A binder for the Dysgonomonas (deoxy)nucleoside triphosphate pyrophosphohydrolase faces a chemically mixed site, where aromatic and aliphatic side chains lie among charged ones on strands, loops and a stretch of helix. It must cover the nonpolar groups without stranding charges away from water. All structures and effects described here were computed, and none was confirmed by experiment.

Target sequence: FFRGQFRFGTRGQRSLDFPVAAIIAKEDKILCTQRGNVKYLPYKWEFPGGKVEVAETKEEALIREIKEELGCTIIIKDHAVEVKHEYDFAIINLTAYYCNIIDGNILRKEHHAIKWCSIDELFDLDWADADLPIVQRISNR

Starting binder, a helical miniprotein of 67 residues: MLEQLKAELRKAFEEEEVYEYLQEVKDEVKALSYDDREEFYEAFFDLMEEFDIDMADRVEFLKVLNQ

Modelled complex:
Amino acid sequence: FFRGQFRFGTRGQRSLDFPVAAIIAKEDKILCTQRGNVKYLPYKWEFPGGKVEVAETKEEALIREIKEELGCTIIIKDHAVEVKHEYDFAIINLTAYYCNIIDGNILRKEHHAIKWCSIDELFDLDWADADLPIVQRISNR
Amino acid sequence: MLEQLKAELRKAFEEEEVYEYLQEVKDEVKALSYDDREEFYEAFFDLMEEFDIDMADRVEFLKVLNQ
């Protein structure tokens, strides 16, 4: 996550966020996580990840977020997709990476459910809208 | 008008009614001058950071304002 880079009165788009997401693959399956009983988007499915902090690269942020959320260590394998969403006064630029687990076991700490899905199973899940472009990229749709 | 919208926005974050508030005021926000809209959005972004709003929620809020 970047903080906003513009002050009051600056014209044009403000760069708001550069979130990262992990497509964790194992034996042709993709790790999917489900939001809990929260006020917004309860029980929607999403890829784990989060914002990039000051002084982190996108890869460092993703490794940190996965350790915090799932308790395991990943390695980044490839860039998968970058999705740019433009809104009035905001750009959200989500970057997704293909990842493998190199240490530890997945812990369900913050999620309602965790599921390993084949490519065909991905479309059976009720994804948050922001994650749909990632699903489409993985399934080549 | 802008200062009242911003005060109500902060209250919406404090009461966890952000989505509902944005639905209510989206047309008023669109009717602001460019500079006032920019100031509203800056306050909105600062509040999303202050309240540690996750990315999925931020996207939903932005979608409401851009309807």

Each candidate was made from, and compared with, the best design up to that point, called the template. Replacements always refer to the binder.

## Candidate 1: E42W

Predicted affinity after E42W stood level with that of the template. The glutamate, in helix 3, had only grazed the target's F6 and R14, whereas tryptophan lay against R11 and R14. Contacts elsewhere were both gained and lost, and the added surface brought no net benefit. The template was kept.

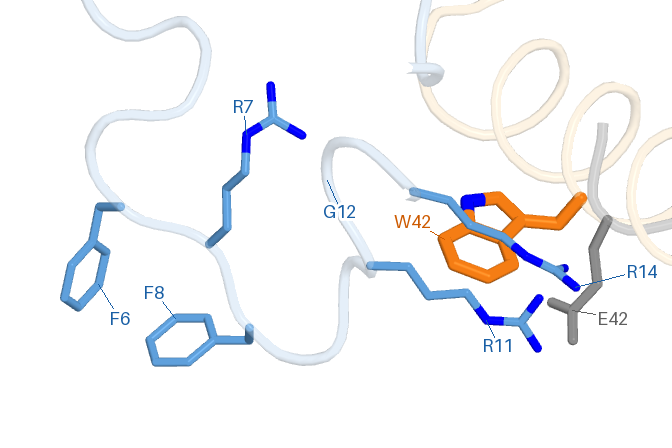
E42W near target F6, R11 and R14, with the old side chain in gray, the new one in orange and target residues in blue. Dashes in these pictures mark polar contacts in a single prediction; the text goes by what most predictions agree on, which may be fewer bonds.

## Candidate 2: E20K/F45M/D54N

With E20K/F45M/D54N, the modelled complex stayed about as strong as before. Position 20 lost its salt bridge to target K39. Methionine 45 kept the phenylalanine's contact with target A90 but exchanged R14 and F89 for S15. Asparagine 54 held target R35 by a hydrogen bond in place of a salt bridge. Individual effects could have offset one another, and none of the three was retained.

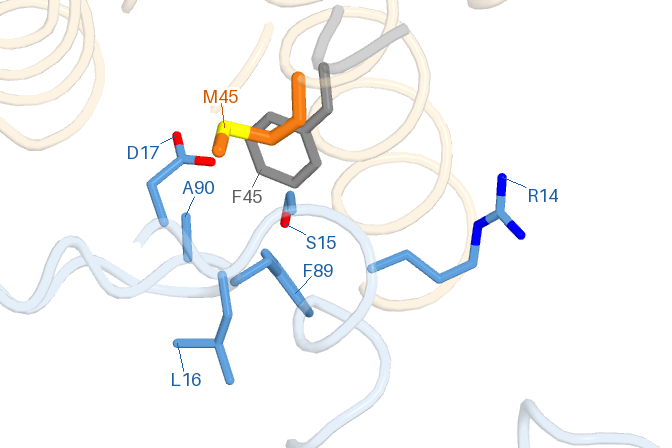
F45M among target R14, S15, F89 and A90.

## Candidate 3: E42K

It seemed from the prediction that E42K left affinity lower, and it was discarded. No reliable arrangement of the complex emerged. Since neutral tryptophan had been tolerated here, the likely difficulty was a positive charge close to the target's R14.

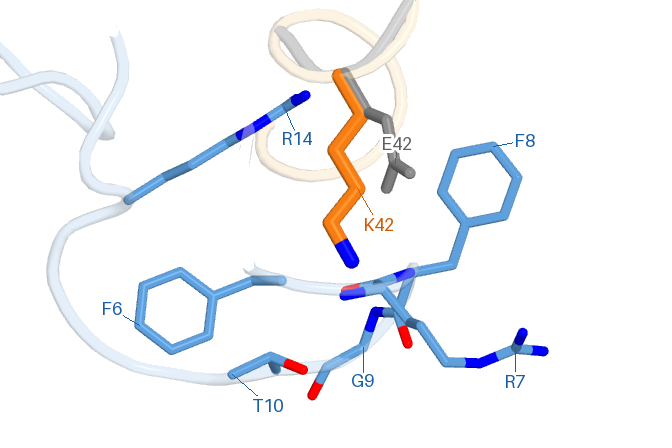
E42K laid onto the earlier design's pose, near target F6 and R14.

## Candidate 4: N66P

N66P, near the end of helix 4, decreased predicted affinity relative to the template. Asparagine had rested against target Y87 and D88 and hydrogen-bonded to the D88 backbone. The variant could not be placed with confidence and was dropped. Proline cannot donate a hydrogen bond and may also have distorted the last helical turn.

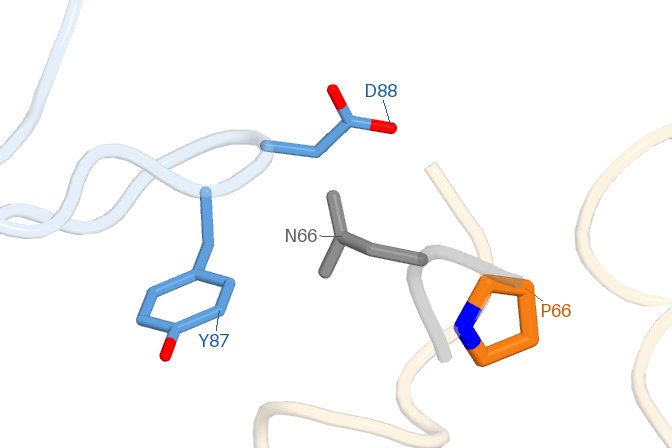
N66P laid onto the earlier design's pose, beside target Y87 and D88.

## Candidate 5: D54Y

Computed affinity following D54Y turned out lower, so aspartate stayed. This loop residue had formed a salt bridge with target R35, which tyrosine merely brushed, and binder D57 also lost contact with target Y40. Together with the asparagine of candidate 2, this suggested that the position suited a small polar partner for the arginine.

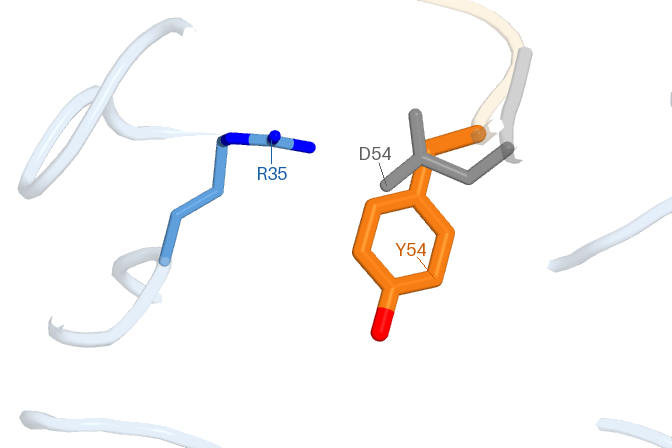
D54Y beside target R35.

## Candidate 6: N66V

Predicted affinity after N66V fell below that of the template, which was kept. The model again settled on no dependable pose. Like proline, valine lacks the amide that had reached the backbone of target D88 and is a relatively poor helix former. Either property could have accounted for both results.

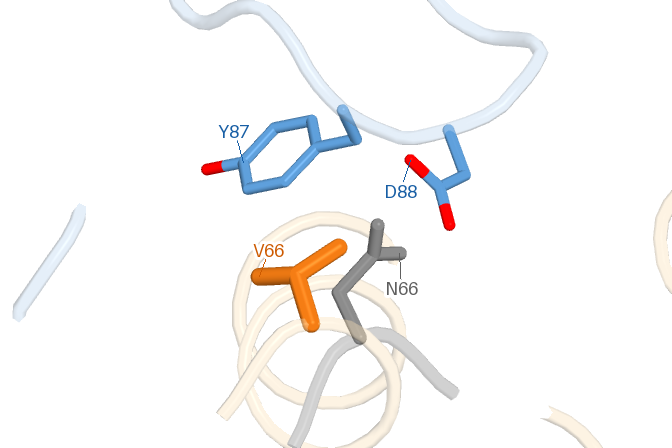
N66V beside target Y87 and D88.

## Candidate 7: L62S

Owing to L62S, the modelled complex weakened greatly, and the replacement was rejected. From helix 4, leucine had nestled among target Y87, A90 and I92. The serine variant gave no trustworthy structure, probably because so small and polar a side chain left this hydrophobic patch uncovered.

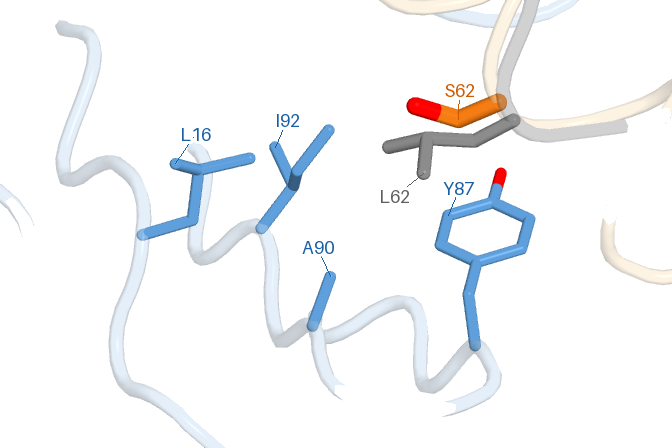
L62S laid onto the earlier design's pose, among target L16, Y87, A90 and I92.

## Candidate 8: K63D

K63D appeared to leave predicted affinity where it was, and lysine was retained. The reversal turned a salt bridge with target D129 into a meeting of like charges, but aspartate stayed against target Y87 and added a hydrogen bond to it, which may have compensated. Binder N66 lost its hydrogen bond to D88, so that bond alone was unlikely to explain the results at position 66.

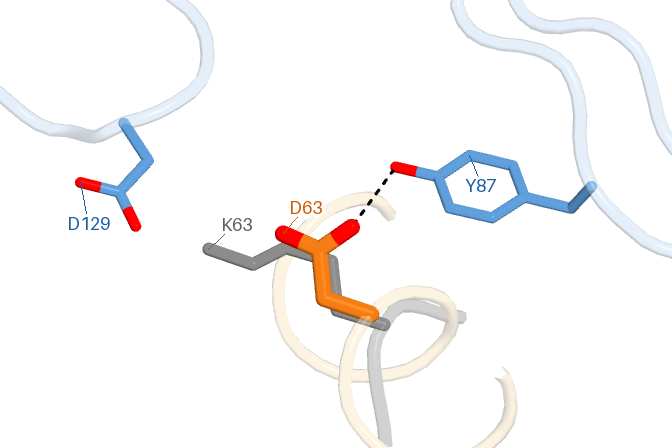
K63D near target Y87 and D129.

## Candidate 9: E17R

The E17R variant roughly matched the template in computed affinity and was not adopted. Glutamate, in helix 2, had skimmed target Y40, and arginine made equally faint contact with K39 and Y40. At this periphery, charge apparently mattered little.

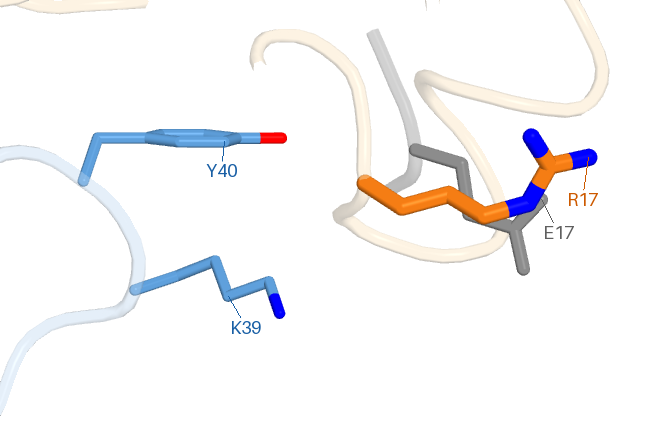
E17R near target K39 and Y40.

## Candidate 10: M55E

Predicted affinity following M55E turned out far lower, and the candidate was set aside. Methionine, in helix 4, had lain against target D17, P19 and I92. No credible pose was found with glutamate, which would presumably have had to shed water against nonpolar groups while approaching the like charge of D17.

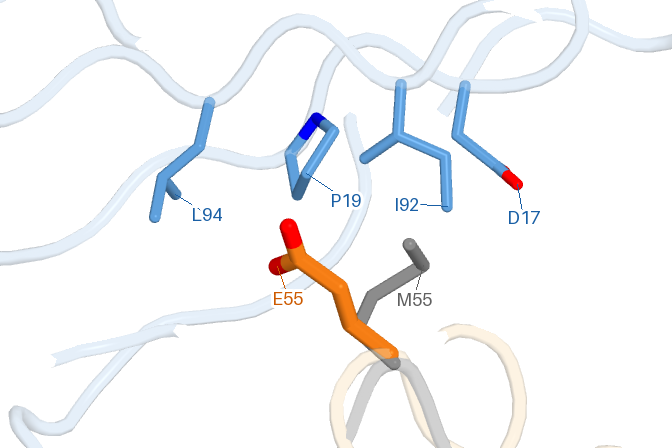
M55E laid onto the earlier design's pose, among target D17, P19, I92 and L94.

## Candidate 11: E60Y

Predicted affinity after E60Y stood above that of the template. Glutamate, in helix 4, had touched target L41 while sitting near the negative D129. Tyrosine removed that repulsion and covered both Y40 and L41, and binder E20 gained a hydrogen bond to Y40. Charge relief and aromatic packing plausibly both contributed. This design became the template.

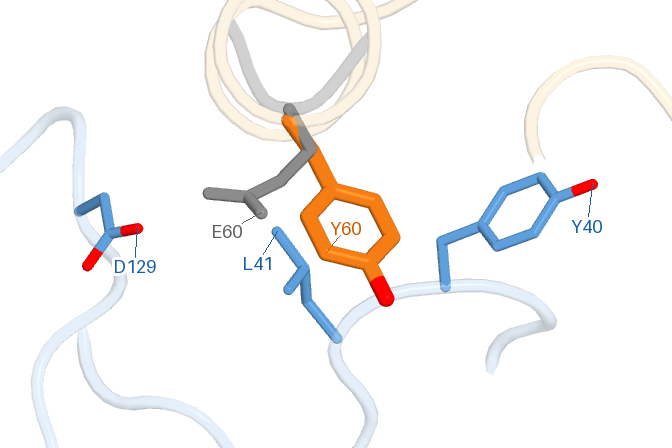
E60Y near target Y40, L41 and D129.

## Candidate 12: K63I

K63I sharply weakened the modelled complex and was not kept. Lysine had contacted target Y87 and paired with D129, while the isoleucine variant had no well-defined pose. Aspartate had been tolerated in the earlier template, so loss of the salt bridge was an incomplete explanation. The position perhaps required a polar side chain, or disfavored a β-branched one.

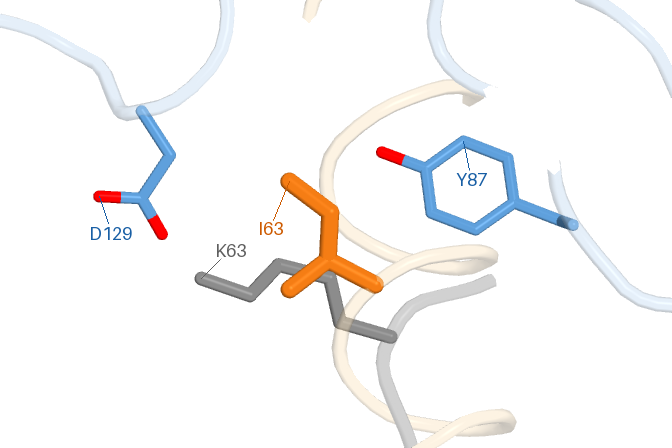
K63I near target Y87 and D129.

## Candidate 13: E16R/Y34L/R58Q

Together, E16R/Y34L/R58Q seemed to raise predicted affinity. Loop position 16 kept its backbone hydrogen bonds to target K39 and Y40. Leucine 34, in helix 3, preserved the contact with target F89 and added R11. Glutamine 58, in helix 4, removed a positive charge from beside target K51, and binder I53 gained a backbone hydrogen bond to that lysine. Binder E49 also paired with target R14. Relief of repulsion was a reasonable contributor, but no replacement was tested alone. All three entered the template.

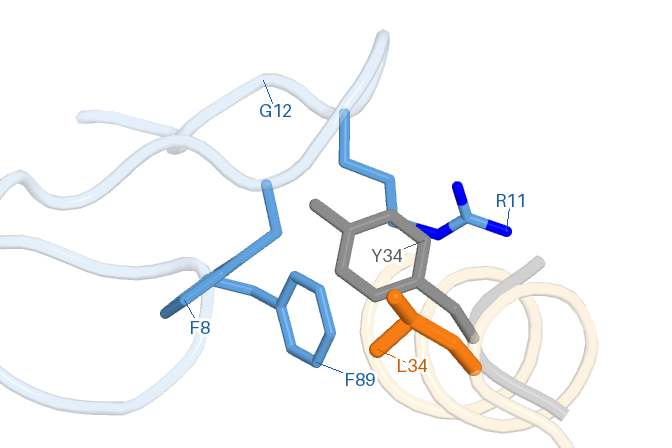
Y34L near target F8, R11, G12 and F89.

## Candidate 14: M55L

M55L increased computed affinity and was carried into the template. Both side chains touched target P19, I92, L94 and A130, so the contacts did not explain the gain. Leucine, being less flexible, may have filled this hydrophobic pocket at a smaller cost in conformational freedom.

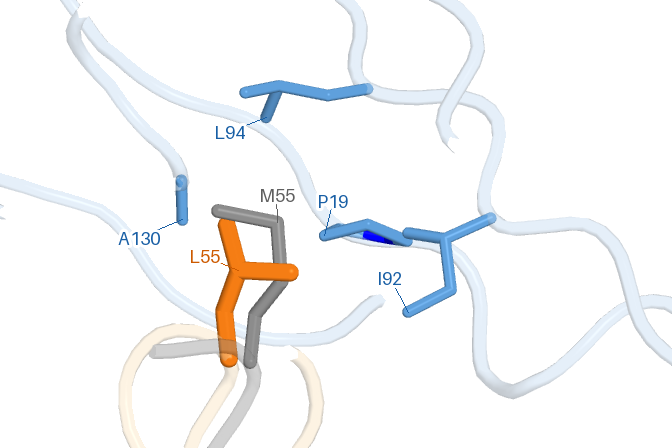
M55L among target P19, I92, L94 and A130.

## Candidate 15: Q23K/E38R/L55M

Predicted affinity following Q23K/E38R/L55M turned out lower, and the template stood. Position 23 made no consistent target contact with either side chain. Arginine 38 stayed on target F89 but lost the glutamate's salt bridge to R11. Methionine 55 met the same pocket residues as leucine, but reversed the preceding gain and was therefore a natural suspect.

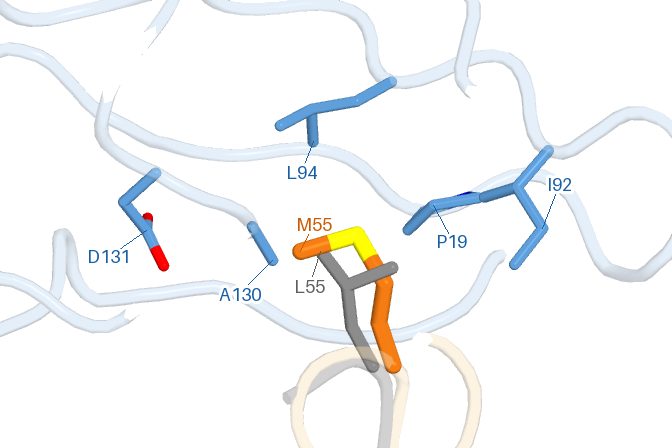
L55M among target P19, I92, L94 and A130.

## Candidate 16: E38R

With E38R alone, predicted affinity stayed level with that of the template, which was retained. In helix 3, arginine gave up the salt bridge to target R11 but hydrogen-bonded to its backbone and lay against T10, R11 and F89. This apparently even exchange supported L55M as the likelier cause of the previous loss.

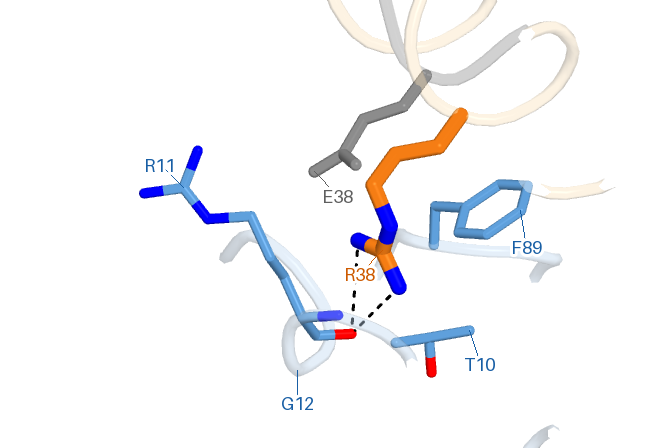
E38R near target T10, R11 and F89.

## Candidate 17: Y19M/M48V/I53E

Owing to Y19M/M48V/I53E, the modelled complex weakened greatly, and all three were discarded. Y19 had rested on target Y40, M48 had lightly touched target L16, and the backbone of I53 had hydrogen-bonded to target K51. No reliable pose remained. Lost aromatic packing or a disturbed binder fold could have been responsible, but the effects could not be separated.

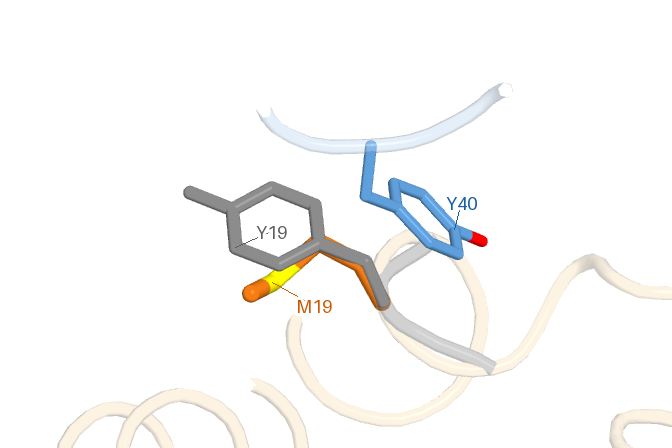
Y19M laid onto the earlier design's pose, beside target Y40.

## Candidate 18: E49D

E49D left predicted affinity about where it was, and glutamate was kept. The shorter side chain, in helix 3, lost the salt bridge to target R14 and lay near the negative D17. The contacts did not explain this tolerance, although binder E42 and D46, which also paired with R14 in the template, may have cushioned the loss.

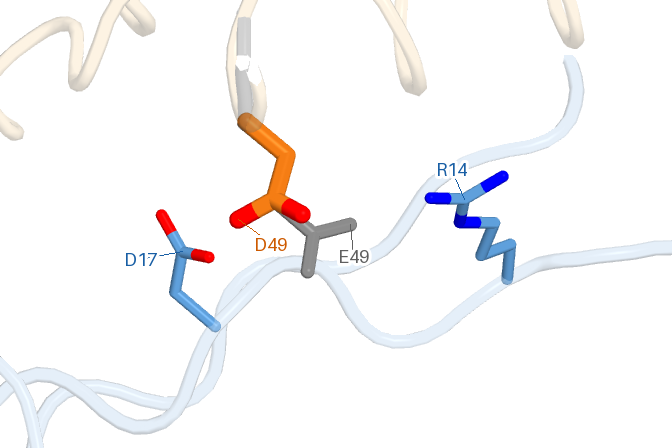
E49D near target R14 and D17.

## The resulting design

The best design was candidate 14, which carried E16R/Y34L/M55L/R58Q/E60Y and had far higher predicted affinity than the starting binder.

Final sequence: MLEQLKAELRKAFEEREVYEYLQEVKDEVKALSLDDREEFYEAFFDLMEEFDIDLADQVYFLKVLNQ

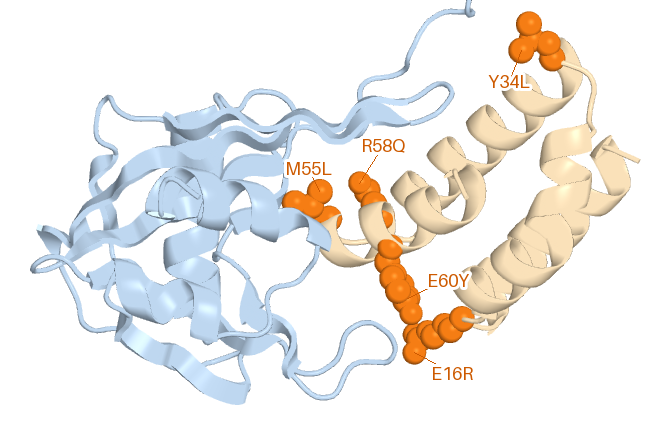
The whole final complex, with the target in pale blue, the binder in pale orange and side chains that differ from the start as orange spheres.

The predictions favored an interface anchored by hydrophobic side chains on helix 4. Position 55 did best as leucine in the pocket of target P19, I92, L94 and A130, position 62 as leucine against target Y87, and position 60 as tyrosine over target Y40 and L41. Binder Y19 and F61 also covered Y40, while helix 3 surrounded target F89, although most of those contacts were not tested singly.

Around these anchors, the models favored a small polar residue at 54 facing target R35, a polar residue at 63 near target Y87 and D129, and asparagine at 66. Neutral glutamine at 58, near target K51, was supported only in combination. Several salt bridges could be exchanged at little predicted cost. The choices to avoid were glutamate at 55, serine at 62, lysine at 42, tyrosine at 54, isoleucine at 63, proline or valine at 66, and the combination Y19M/M48V/I53E.